User: What is the target, and where does the binder sit on it?

Advisor: It is ribonuclease P protein component 4 from Euryarchaeota, part of the enzyme that trims precursor tRNA. The binder, an antibody Fv, covers an arginine-rich patch of strands and loops. All structures and binding outcomes here are computed, not measured.

User: Here are the sequences, numbered sequentially along each chain.

Target: MVDIVKRRDWEKKEKKKIAIERIDTLFTLAERVARYSPDLAKRYVELALEIQKKAKVKIPRKWKRRYCKRCHTFLIPGVNARVRLRTKRMPHVVITCLECGYIMRYPYLREVKQKRKKAT

Starting binder: VH: QVQLVQSGAEVKKPGASVKVSCKAFGYTFTDHSMHWVRQAPGQGLEWVGWINFDDGITRYAQKFQGRVTMTRDTSISTAYMELSRLRSDDTAVYYCARGASSQDSPLPSWGQGTMVTVSS VL: DIQMTQSPSSVSASVGDRVTIACQASQYIRKRLNWYQQRPGKAPQLLIYAASNLHSGVPSRFSGSGSGTDFTLTINSLQPEDFATYYCQQTYLFPFTFGGGTKLEIK

In silico complex, binder last:
Amino acid sequence: MVDIVKRRDWEKKEKKKIAIERIDTLFTLAERVARYSPDLAKRYVELALEIQKKAKVKIPRKWKRRYCKRCHTFLIPGVNARVRLRTKRMPHVVITCLECGYIMRYPYLREVKQKRKKAT
Amino acid sequence: QVQLVQSGAEVKKPGASVKVSCKAFGYTFTDHSMHWVRQAPGQGLEWVGWINFDDGITRYAQKFQGRVTMTRDTSISTAYMELSRLRSDDTAVYYCARGASSQDSPLPSWGQGTMVTVSS
Amino acid sequence: DIQMTQSPSSVSASVGDRVTIACQASQYIRKRLNWYQQRPGKAPQLLIYAASNLHSGVPSRFSGSGSGTDFTLTINSLQPEDFATYYCQQTYLFPFTFGGGTKLEIK
Repeated sequence: MVDIVKRRDWEKKEKKKIAIERIDTLFTLAERVARYSPDLAKRYVELALEIQKKAKVKIPRKWKRRYCKRCHTFLIPGVNARVRLRTKRMPHVVITCLECGYIMRYPYLREVKQKRKKAT
Repeated sequence: QVQLVQSGAEVKKPGASVKVSCKAFGYTFTDHSMHWVRQAPGQGLEWVGWINFDDGITRYAQKFQGRVTMTRDTSISTAYMELSRLRSDDTAVYYCARGASSQDSPLPSWGQGTMVTVSS
Repeated sequence: DIQMTQSPSSVSASVGDRVTIACQASQYIRKRLNWYQQRPGKAPQLLIYAASNLHSGVPSRFSGSGSGTDFTLTINSLQPEDFATYYCQQTYLFPFTFGGGTKLEIK
């Protein structure tokens, strides 16, 4: 039935919207407490990641680079994370978690967008 | 295959400094890191610190903070650990161990160890 | 700092026995735990990483299990070369602390 299919699609979209809102709330809480209670901030990050796995959604771009992929520490550049720019071959951002030594590499967003435009 | 070769045994008096070297043989990338671990005679393993070869950033165990300095010379693939204001309880074998930033940080490659003896 | 409590501190066993060594973390470390073997006068050698993964070249009689705070190394059918000291190490947060060690001796 067409109405049953529309209802199922709407329910899937609503569940994902709620999951993204909960993830954003948890990361916002993590950011607020990270300097005072690093352990609590980590718990908020871990809860957000559990929701992300269950709901099969992406972490909002705003938060993607704000936690350590290995130890789940909420990252504060200059405090518990070192951020540097690398220009060799392709410009990218290198983020080192100073709590566990994990190195995360991300392409420069502006440079990636310009390459995609030129290719199209 | 990485091999780590350390400098030879040292005998020091209390209050002196010691600098142990660790040369890596084999292929090394910019995400290479080095850990230092010590072992007093008849005792267990104790983590001293870590250095990232790419940028030289360090982290030390609290009990060594202010007395240990870790450096590297990437041109000769060599890491150094300097321990100052030596005490008799610093008598130990000092190991370097290779770590990687991309995985679970196991230490699959260890140097042969450097005995540092601190005595009057 | 994360404290690692290893037990027993020593164990006596015979060739062919099964031995279990425990390691407990003072806080949650997921599966960020390694096991090392150290023979007298030698550097430690990696046995197991990430709680349960055998390092290349390690015999299948070694196994690891656990997650969170409680971890176990098991050696099935001890061989003469297995008499050594075993250490656990957490790699969740710096400093990457070790357990106190378990000396495995021939009975």

Would a design swapping VH threonine 30 to isoleucine and VH serine 101 to tryptophan bind more weakly than the start, or more strongly?

Advisor: Much more weakly, the prediction says. Neither VH Thr30 in CDR-H1 nor VH Ser101 in CDR-H3 has a steady target contact to lose, yet the variant cannot be placed reliably. The bulky tryptophan may crowd the interface, but the two effects can't be separated.

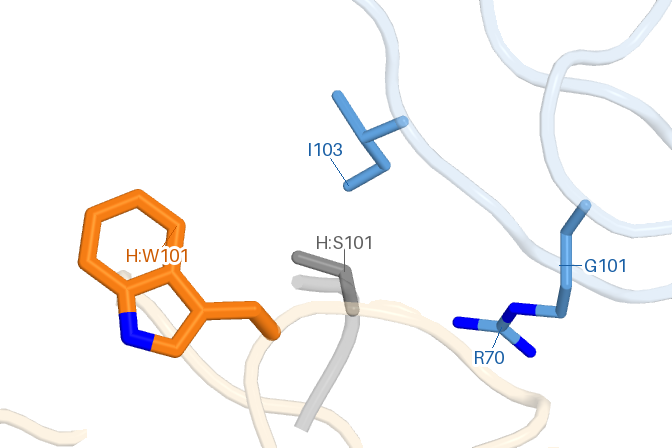
VH serine 101 (gray) to tryptophan (orange), overlaid on the earlier pose, with target Arg70, Gly101 and Ile103 in blue. Each close-up shows one of several predicted models, with close polar atoms joined by dashes; a bond that most other predictions lack is treated as absent in the text.

User: Tell me whether binding changes on swapping VH asparagine 52 to serine, aspartate 54 to tryptophan and serine 101 to valine, plus VL phenylalanine 94 to tryptophan.

Advisor: It seems to: predicted binding weakens sharply, and no convincing complex forms. In the start, VH Asp54 in CDR-H2 makes salt bridges with target Arg84 and Arg86, while VL Phe94 in CDR-L3 lies against target Glu99, Cys100 and Gly101. Removing that charge or enlarging that ring could hurt, though no swap is isolated.

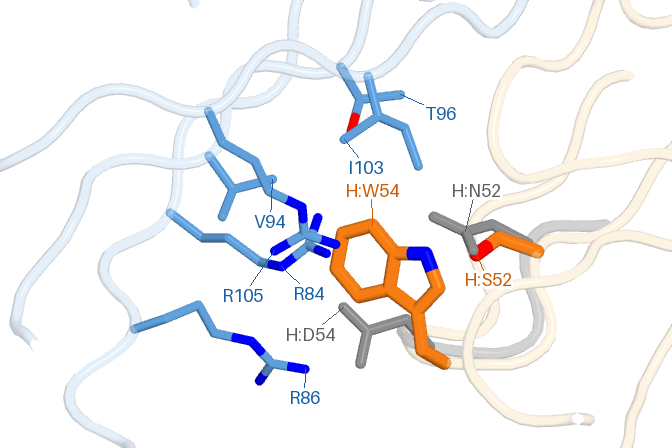
VH aspartate 54 to tryptophan and asparagine 52 to serine, overlaid on the earlier pose near target Arg84, Arg86, Thr96 and Ile103.

User: Take VH aspartate 54 to asparagine, isoleucine 57 to phenylalanine and serine 101 to histidine, with VL leucine 93 to tyrosine. Does that bind less well than the start?

Advisor: Yes, far less well in the prediction, with no dependable placement. Asparagine cannot keep the salt bridges of VH Asp54. Rings also replace VH Ile57, which rests on target Arg82, and VL Leu93, which touches target Cys71 and Glu99. Lost charge and added bulk are both plausible causes.

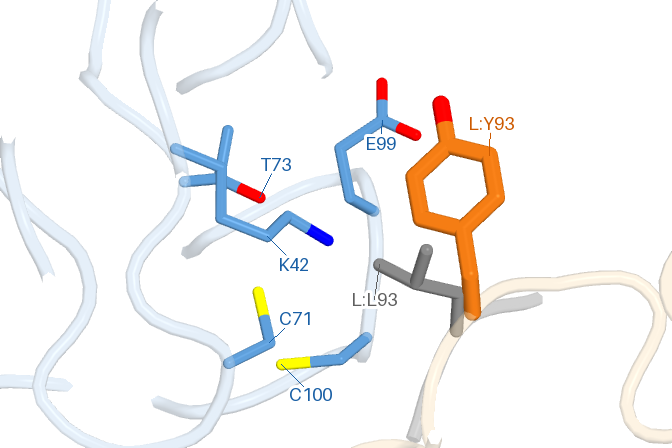
VL leucine 93 to tyrosine, overlaid on the earlier pose near target Cys71, Thr73 and Glu99.

User: Is VL arginine 32 to isoleucine worth synthesizing if I want tighter binding?

Advisor: No, it is expected to bind far worse. VL Arg32 in CDR-L1 lies against target Arg70, and with isoleucine the binder's position becomes uncertain. Arginines can stack their flat ends despite their like charges, and a short, branched side chain probably cannot replace that surface.

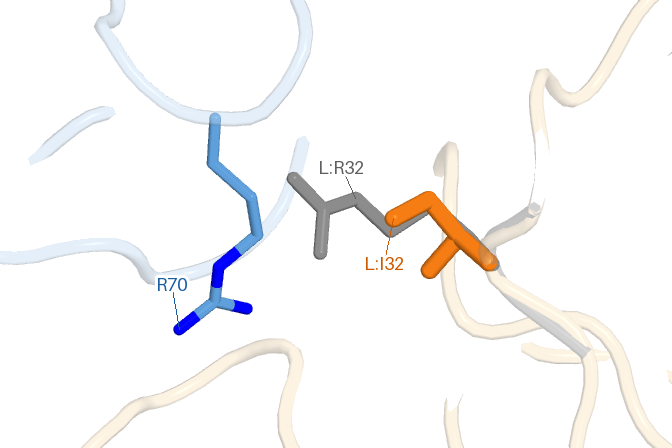
VL arginine 32 to isoleucine, overlaid on the earlier pose beside target Arg70.

User: Is binding preserved with VH serine 102 to glutamate and serine 105 to leucine?

Advisor: Preserved and improved, as modelled, making this the best design so far. In CDR-H3, VH Ser105 hydrogen-bonds to target Arg70; leucine instead presses against that arginine, and VL Thr91 gains hydrogen bonds to it. VH Ser102 only grazes the target, Glu102 has no steady partner, and VL Tyr92 leaves target Lys42. A snugger surround for the arginine may help, as may extra negative charge near a basic site. Both swaps carry forward.

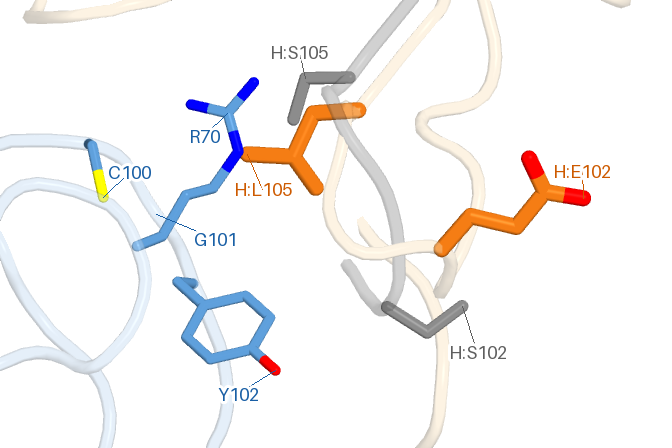
VH serine 105 to leucine and serine 102 to glutamate, with target Arg70, Gly101 and Tyr102.

User: Would VL arginine 32 to tyrosine bind more weakly than the best design so far, or more strongly?

Advisor: More strongly, by the prediction, so it is kept. VL Arg32 holds a positive charge close to target Arg70. Tyrosine keeps the packing without the repulsion, and its flat ring probably suits the arginine in a way isoleucine does not. Elsewhere, VH Ser101 now touches target Ile103, while VL Tyr92 loses its hydrogen bond to target Glu46.

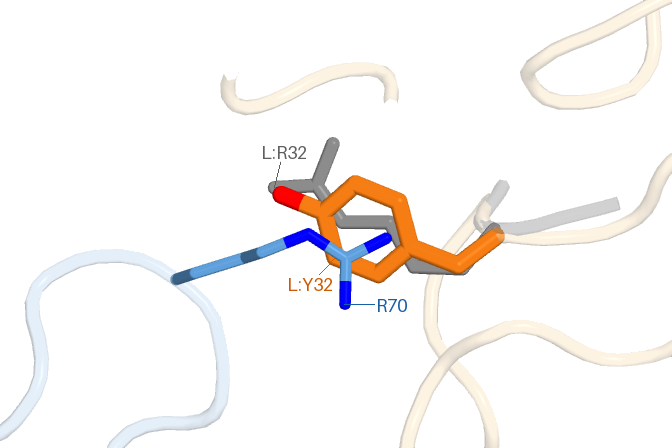
VL arginine 32 to tyrosine, beside target Arg70.

User: Tell me whether VL phenylalanine 94 to tyrosine affects binding.

Advisor: It seems to: computed binding weakens greatly. Both rings cover target Leu98 through Gly101, and the backbone hydrogen bond to target Glu99 remains. Only the contact between VH Ser101 and target Ile103 disappears, so the contacts don't explain a drop this large. Perhaps the added hydroxyl is costly to bury.

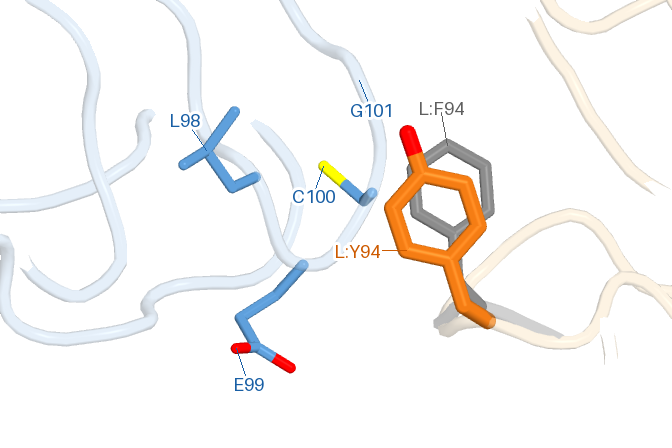
VL phenylalanine 94 to tyrosine, with target Leu98, Glu99, Cys100 and Gly101.

User: Does VH isoleucine 57 to leucine bind less well than the best design so far?

Advisor: Yes, less well, as predicted. In CDR-H2, either side chain meets target Arg82 and Leu98, and leucine also reaches target Thr96, while VH Ser101 parts from target Ile103. The extra contact brings no net gain. Branching close to the backbone may suit this position better.

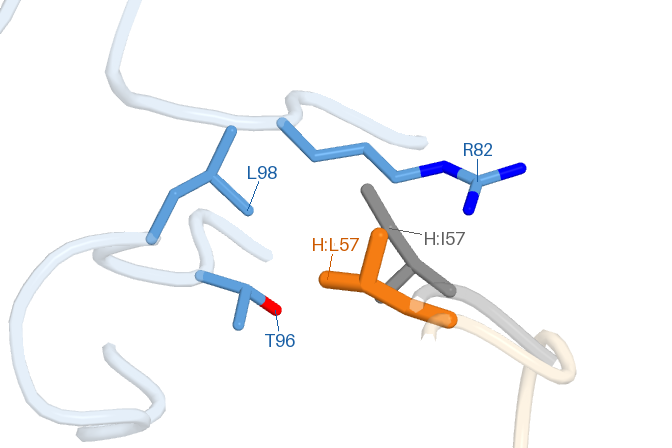
VH isoleucine 57 to leucine, with target Arg82, Thr96 and Leu98.

User: Is VL tyrosine 32 to tryptophan worth making for tighter binding?

Advisor: Probably not; predicted binding is about the same, so tyrosine stays. Tryptophan still lies against target Arg70 and adds a hydrogen bond to its backbone, suggesting that either ring serves. VH Ser101 again loses target Ile103, so that loss alone is unlikely to explain the previous two results.

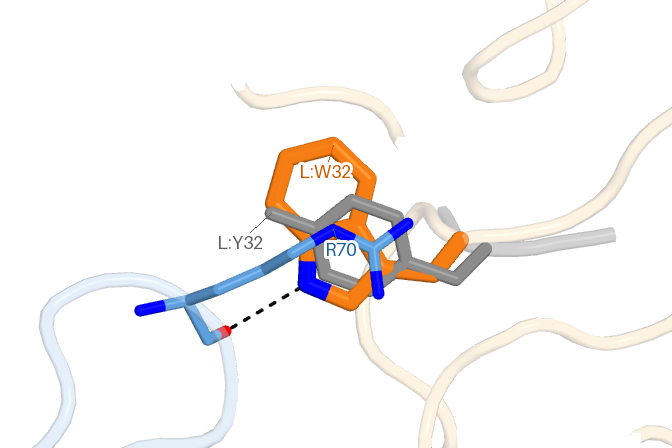
VL tyrosine 32 to tryptophan, beside target Arg70.

User: Is binding preserved with VH arginine 59 to lysine, serine 101 to aspartate and leucine 105 to methionine, plus VL tyrosine 28 to alanine?

Advisor: Yes, essentially preserved in the prediction, and none is carried forward. VH Asp101 adds a salt bridge to target Arg105, and VH Met105 extends from target Arg70 to Gly101 and Tyr102. However, VH Lys59 touches target Leu98 without arginine's hydrogen bond to its backbone, and VL Ala28 gives up a faint contact with target Glu46. Gains and losses may cancel.

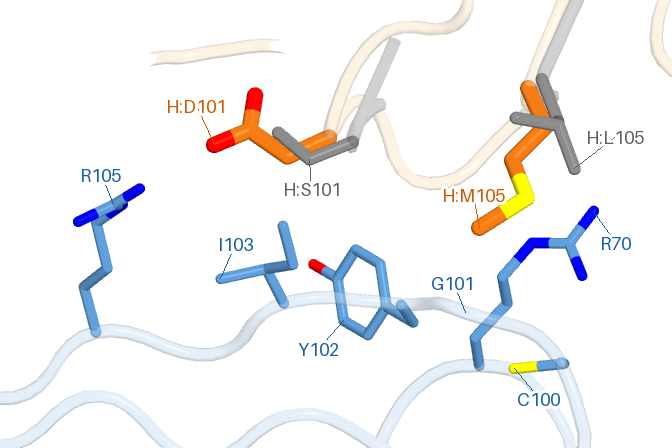
VH leucine 105 to methionine and serine 101 to aspartate, with target Arg70, Tyr102, Ile103 and Arg105.

User: Would swapping VH asparagine 52 to valine and arginine 59 to leucine make binding weaker or stronger?

Advisor: Much weaker, according to the prediction, which finds no trustworthy arrangement. Both are in CDR-H2, where VH Asn52 skims target Thr96 and Ile103 and VH Arg59 holds target Leu98. Leucine cannot make arginine's hydrogen bond, but the lysine design manages without it. Lost reach or charge, or the valine, may matter more.

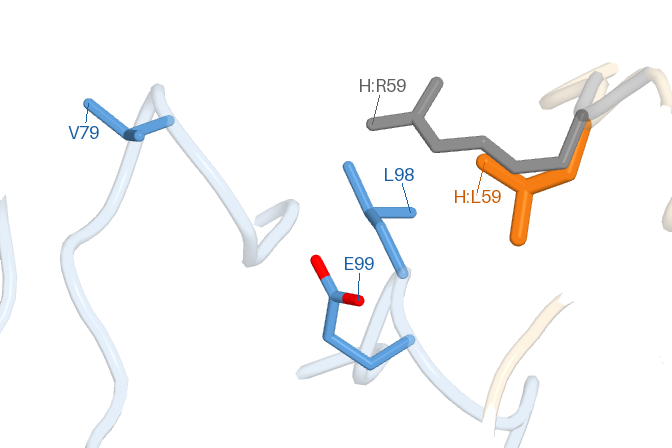
VH arginine 59 to leucine, overlaid on the earlier pose near target Val79, Leu98 and Glu99.

User: Tell me whether VH aspartate 31 to valine with VH isoleucine 57 to phenylalanine affects binding.

Advisor: It seems to: modelled binding weakens. VH Asp31 in CDR-H1 just reaches target Arg105, whereas valine has no steady contact. VH Phe57 keeps isoleucine's partners, target Arg82 and Leu98, and VH Glu102 replaces VH Ser101 against target Ile103. The cost could come from losing an acid near a basic surface or from fitting in the ring.

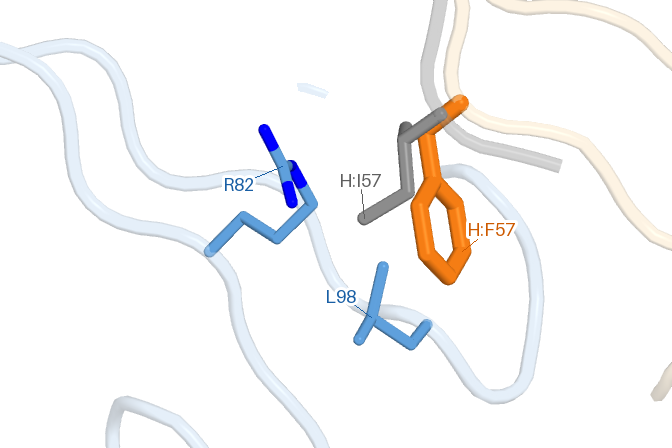
VH isoleucine 57 to phenylalanine, with target Arg82 and Leu98.

User: Consider VH phenylalanine 53 to proline, isoleucine 57 to threonine and glycine 99 to asparagine, with VL threonine 91 to aspartate. Does that bind less well than the best design so far?

Advisor: No, it is predicted to bind better, and all four carry forward. In CDR-L3, VL Asp91 turns a hydrogen bond with target Arg70 into a salt bridge. VH Thr57, branched like isoleucine, leaves target Leu98 but stays against target Arg82 and hydrogen-bonds to it. VH Glu102 displaces VH Ser101 at target Ile103, pairing backbone to backbone, and VH Trp50 gains target Thr96. VH positions 53 and 99 have no steady target contact before or after, but may shape their loops. Polar partners for the arginines are a plausible explanation, though no single swap can take the credit.

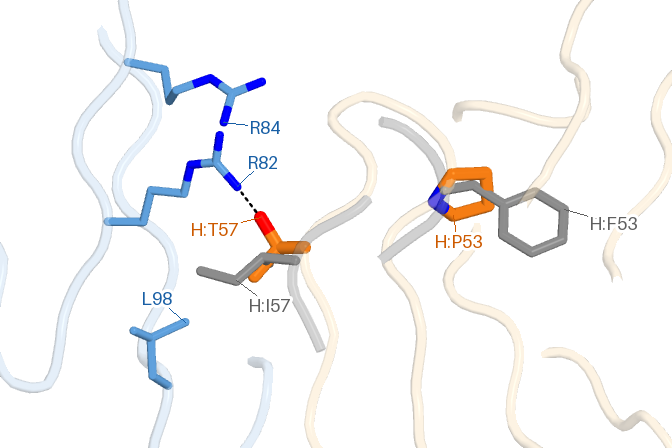
VH isoleucine 57 to threonine and phenylalanine 53 to proline, with target Arg82, Arg84 and Leu98.

User: Is VL phenylalanine 94 to serine worth synthesizing for tighter binding?

Advisor: No, expected binding is far worse. Serine keeps the backbone hydrogen bond to target Glu99 but loses all the packing across target Leu98 through Gly101, and VH Trp50 slips off target Thr96. Together with the tyrosine result, this suggests the spot needs a purely nonpolar ring.

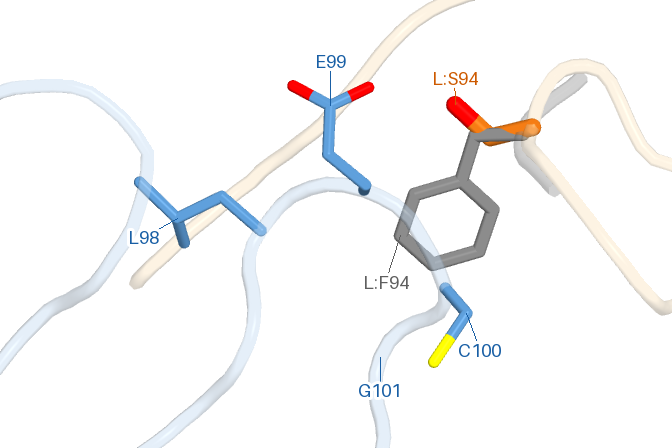
VL phenylalanine 94 to serine, with target Leu98, Glu99, Cys100 and Gly101.

User: Is binding preserved with VH aspartate 54 to tyrosine and aspartate 55 to alanine, plus VL tyrosine 32 to valine and tyrosine 92 to phenylalanine?

Advisor: No, predicted binding is greatly reduced, and no credible binding mode emerges. The swaps remove the acids that pair with target Arg82, Arg84 and Arg86, along with the ring against target Arg70. VL Tyr92, which touches target Cys71 and hydrogen-bonds to its backbone, also loses its hydroxyl. Any of these could contribute.

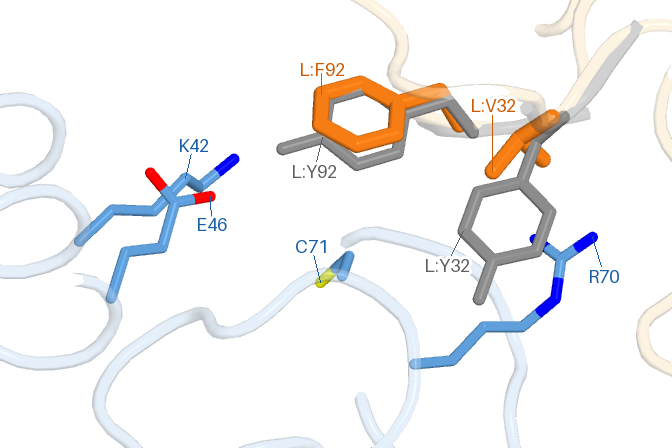
VL tyrosine 92 to phenylalanine and tyrosine 32 to valine, overlaid on the earlier pose near target Glu46, Arg70 and Cys71.

User: Would VH aspartate 55 to glutamate bind more weakly than the best design so far, or more strongly?

Advisor: Probably neither; the predictions are roughly equal, so aspartate stays. VH Asp55 forms salt bridges with target Arg82 and Arg84. The longer glutamate instead leans on Arg82 and hydrogen-bonds to target Thr96, while VH Trp50 gains target Leu98. Those particular bridges seem replaceable, at least with the charge retained.

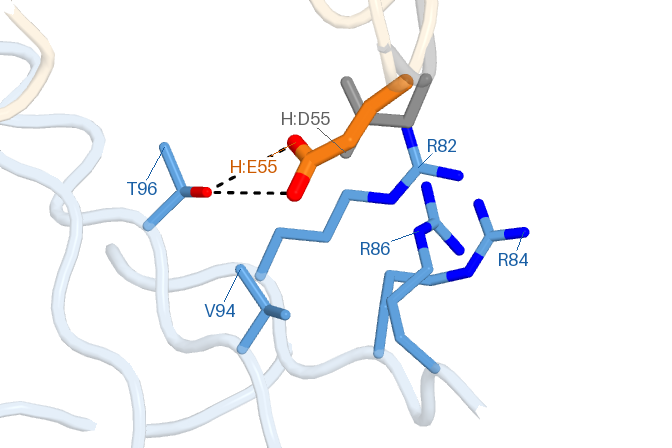
VH aspartate 55 to glutamate, with target Arg82, Arg84 and Thr96.

User: Which design comes out best overall?

Advisor: The one carrying VH Pro53, Thr57, Asn99, Glu102 and Leu105 with VL Tyr32 and Asp91. It is predicted to bind far better than the start, with a confidently modelled interface.

Its sequence: VH: QVQLVQSGAEVKKPGASVKVSCKAFGYTFTDHSMHWVRQAPGQGLEWVGWINPDDGTTRYAQKFQGRVTMTRDTSISTAYMELSRLRSDDTAVYYCARNASEQDLPLPSWGQGTMVTVSS VL: DIQMTQSPSSVSASVGDRVTIACQASQYIRKYLNWYQQRPGKAPQLLIYAASNLHSGVPSRFSGSGSGTDFTLTINSLQPEDFATYYCQQDYLFPFTFGGGTKLEIK

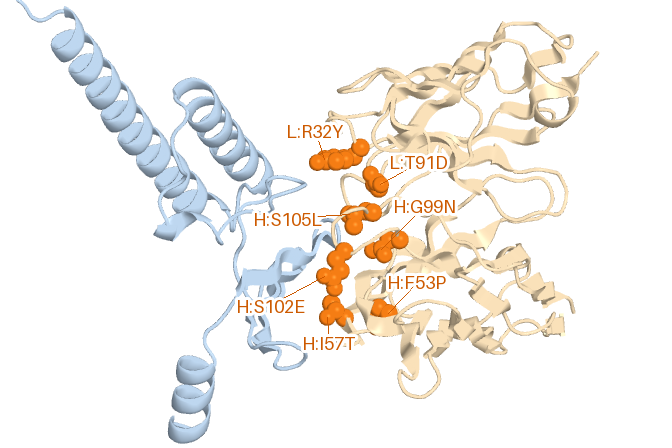
The whole final complex, with the target pale blue, the binder pale orange and side chains that differ from the start as orange spheres.

User: So what does this target want from a binder?

Advisor: The predictions favor surrounding target Arg70 with an aromatic ring at VL 32, an acid at VL 91 and leucine or methionine at VH 105, though only the ring is tested alone. They also favor phenylalanine at VL 94, spread over the target loop from Leu98 to Gly101.

Toward the target's other arginines, they favor acidic or polar partners: VH Asp54 for Arg86, an acid at VH 55 near Arg82 and Arg84, and VH Thr57 for Arg82. In the best design, VH Asp31 and Glu102 also pair with target Arg89 and Arg105, respectively.

They argue against arginine and especially isoleucine at VL 32, tyrosine or serine at VL 94, leucine at VH 57, and combinations that strip acids from CDR-H2.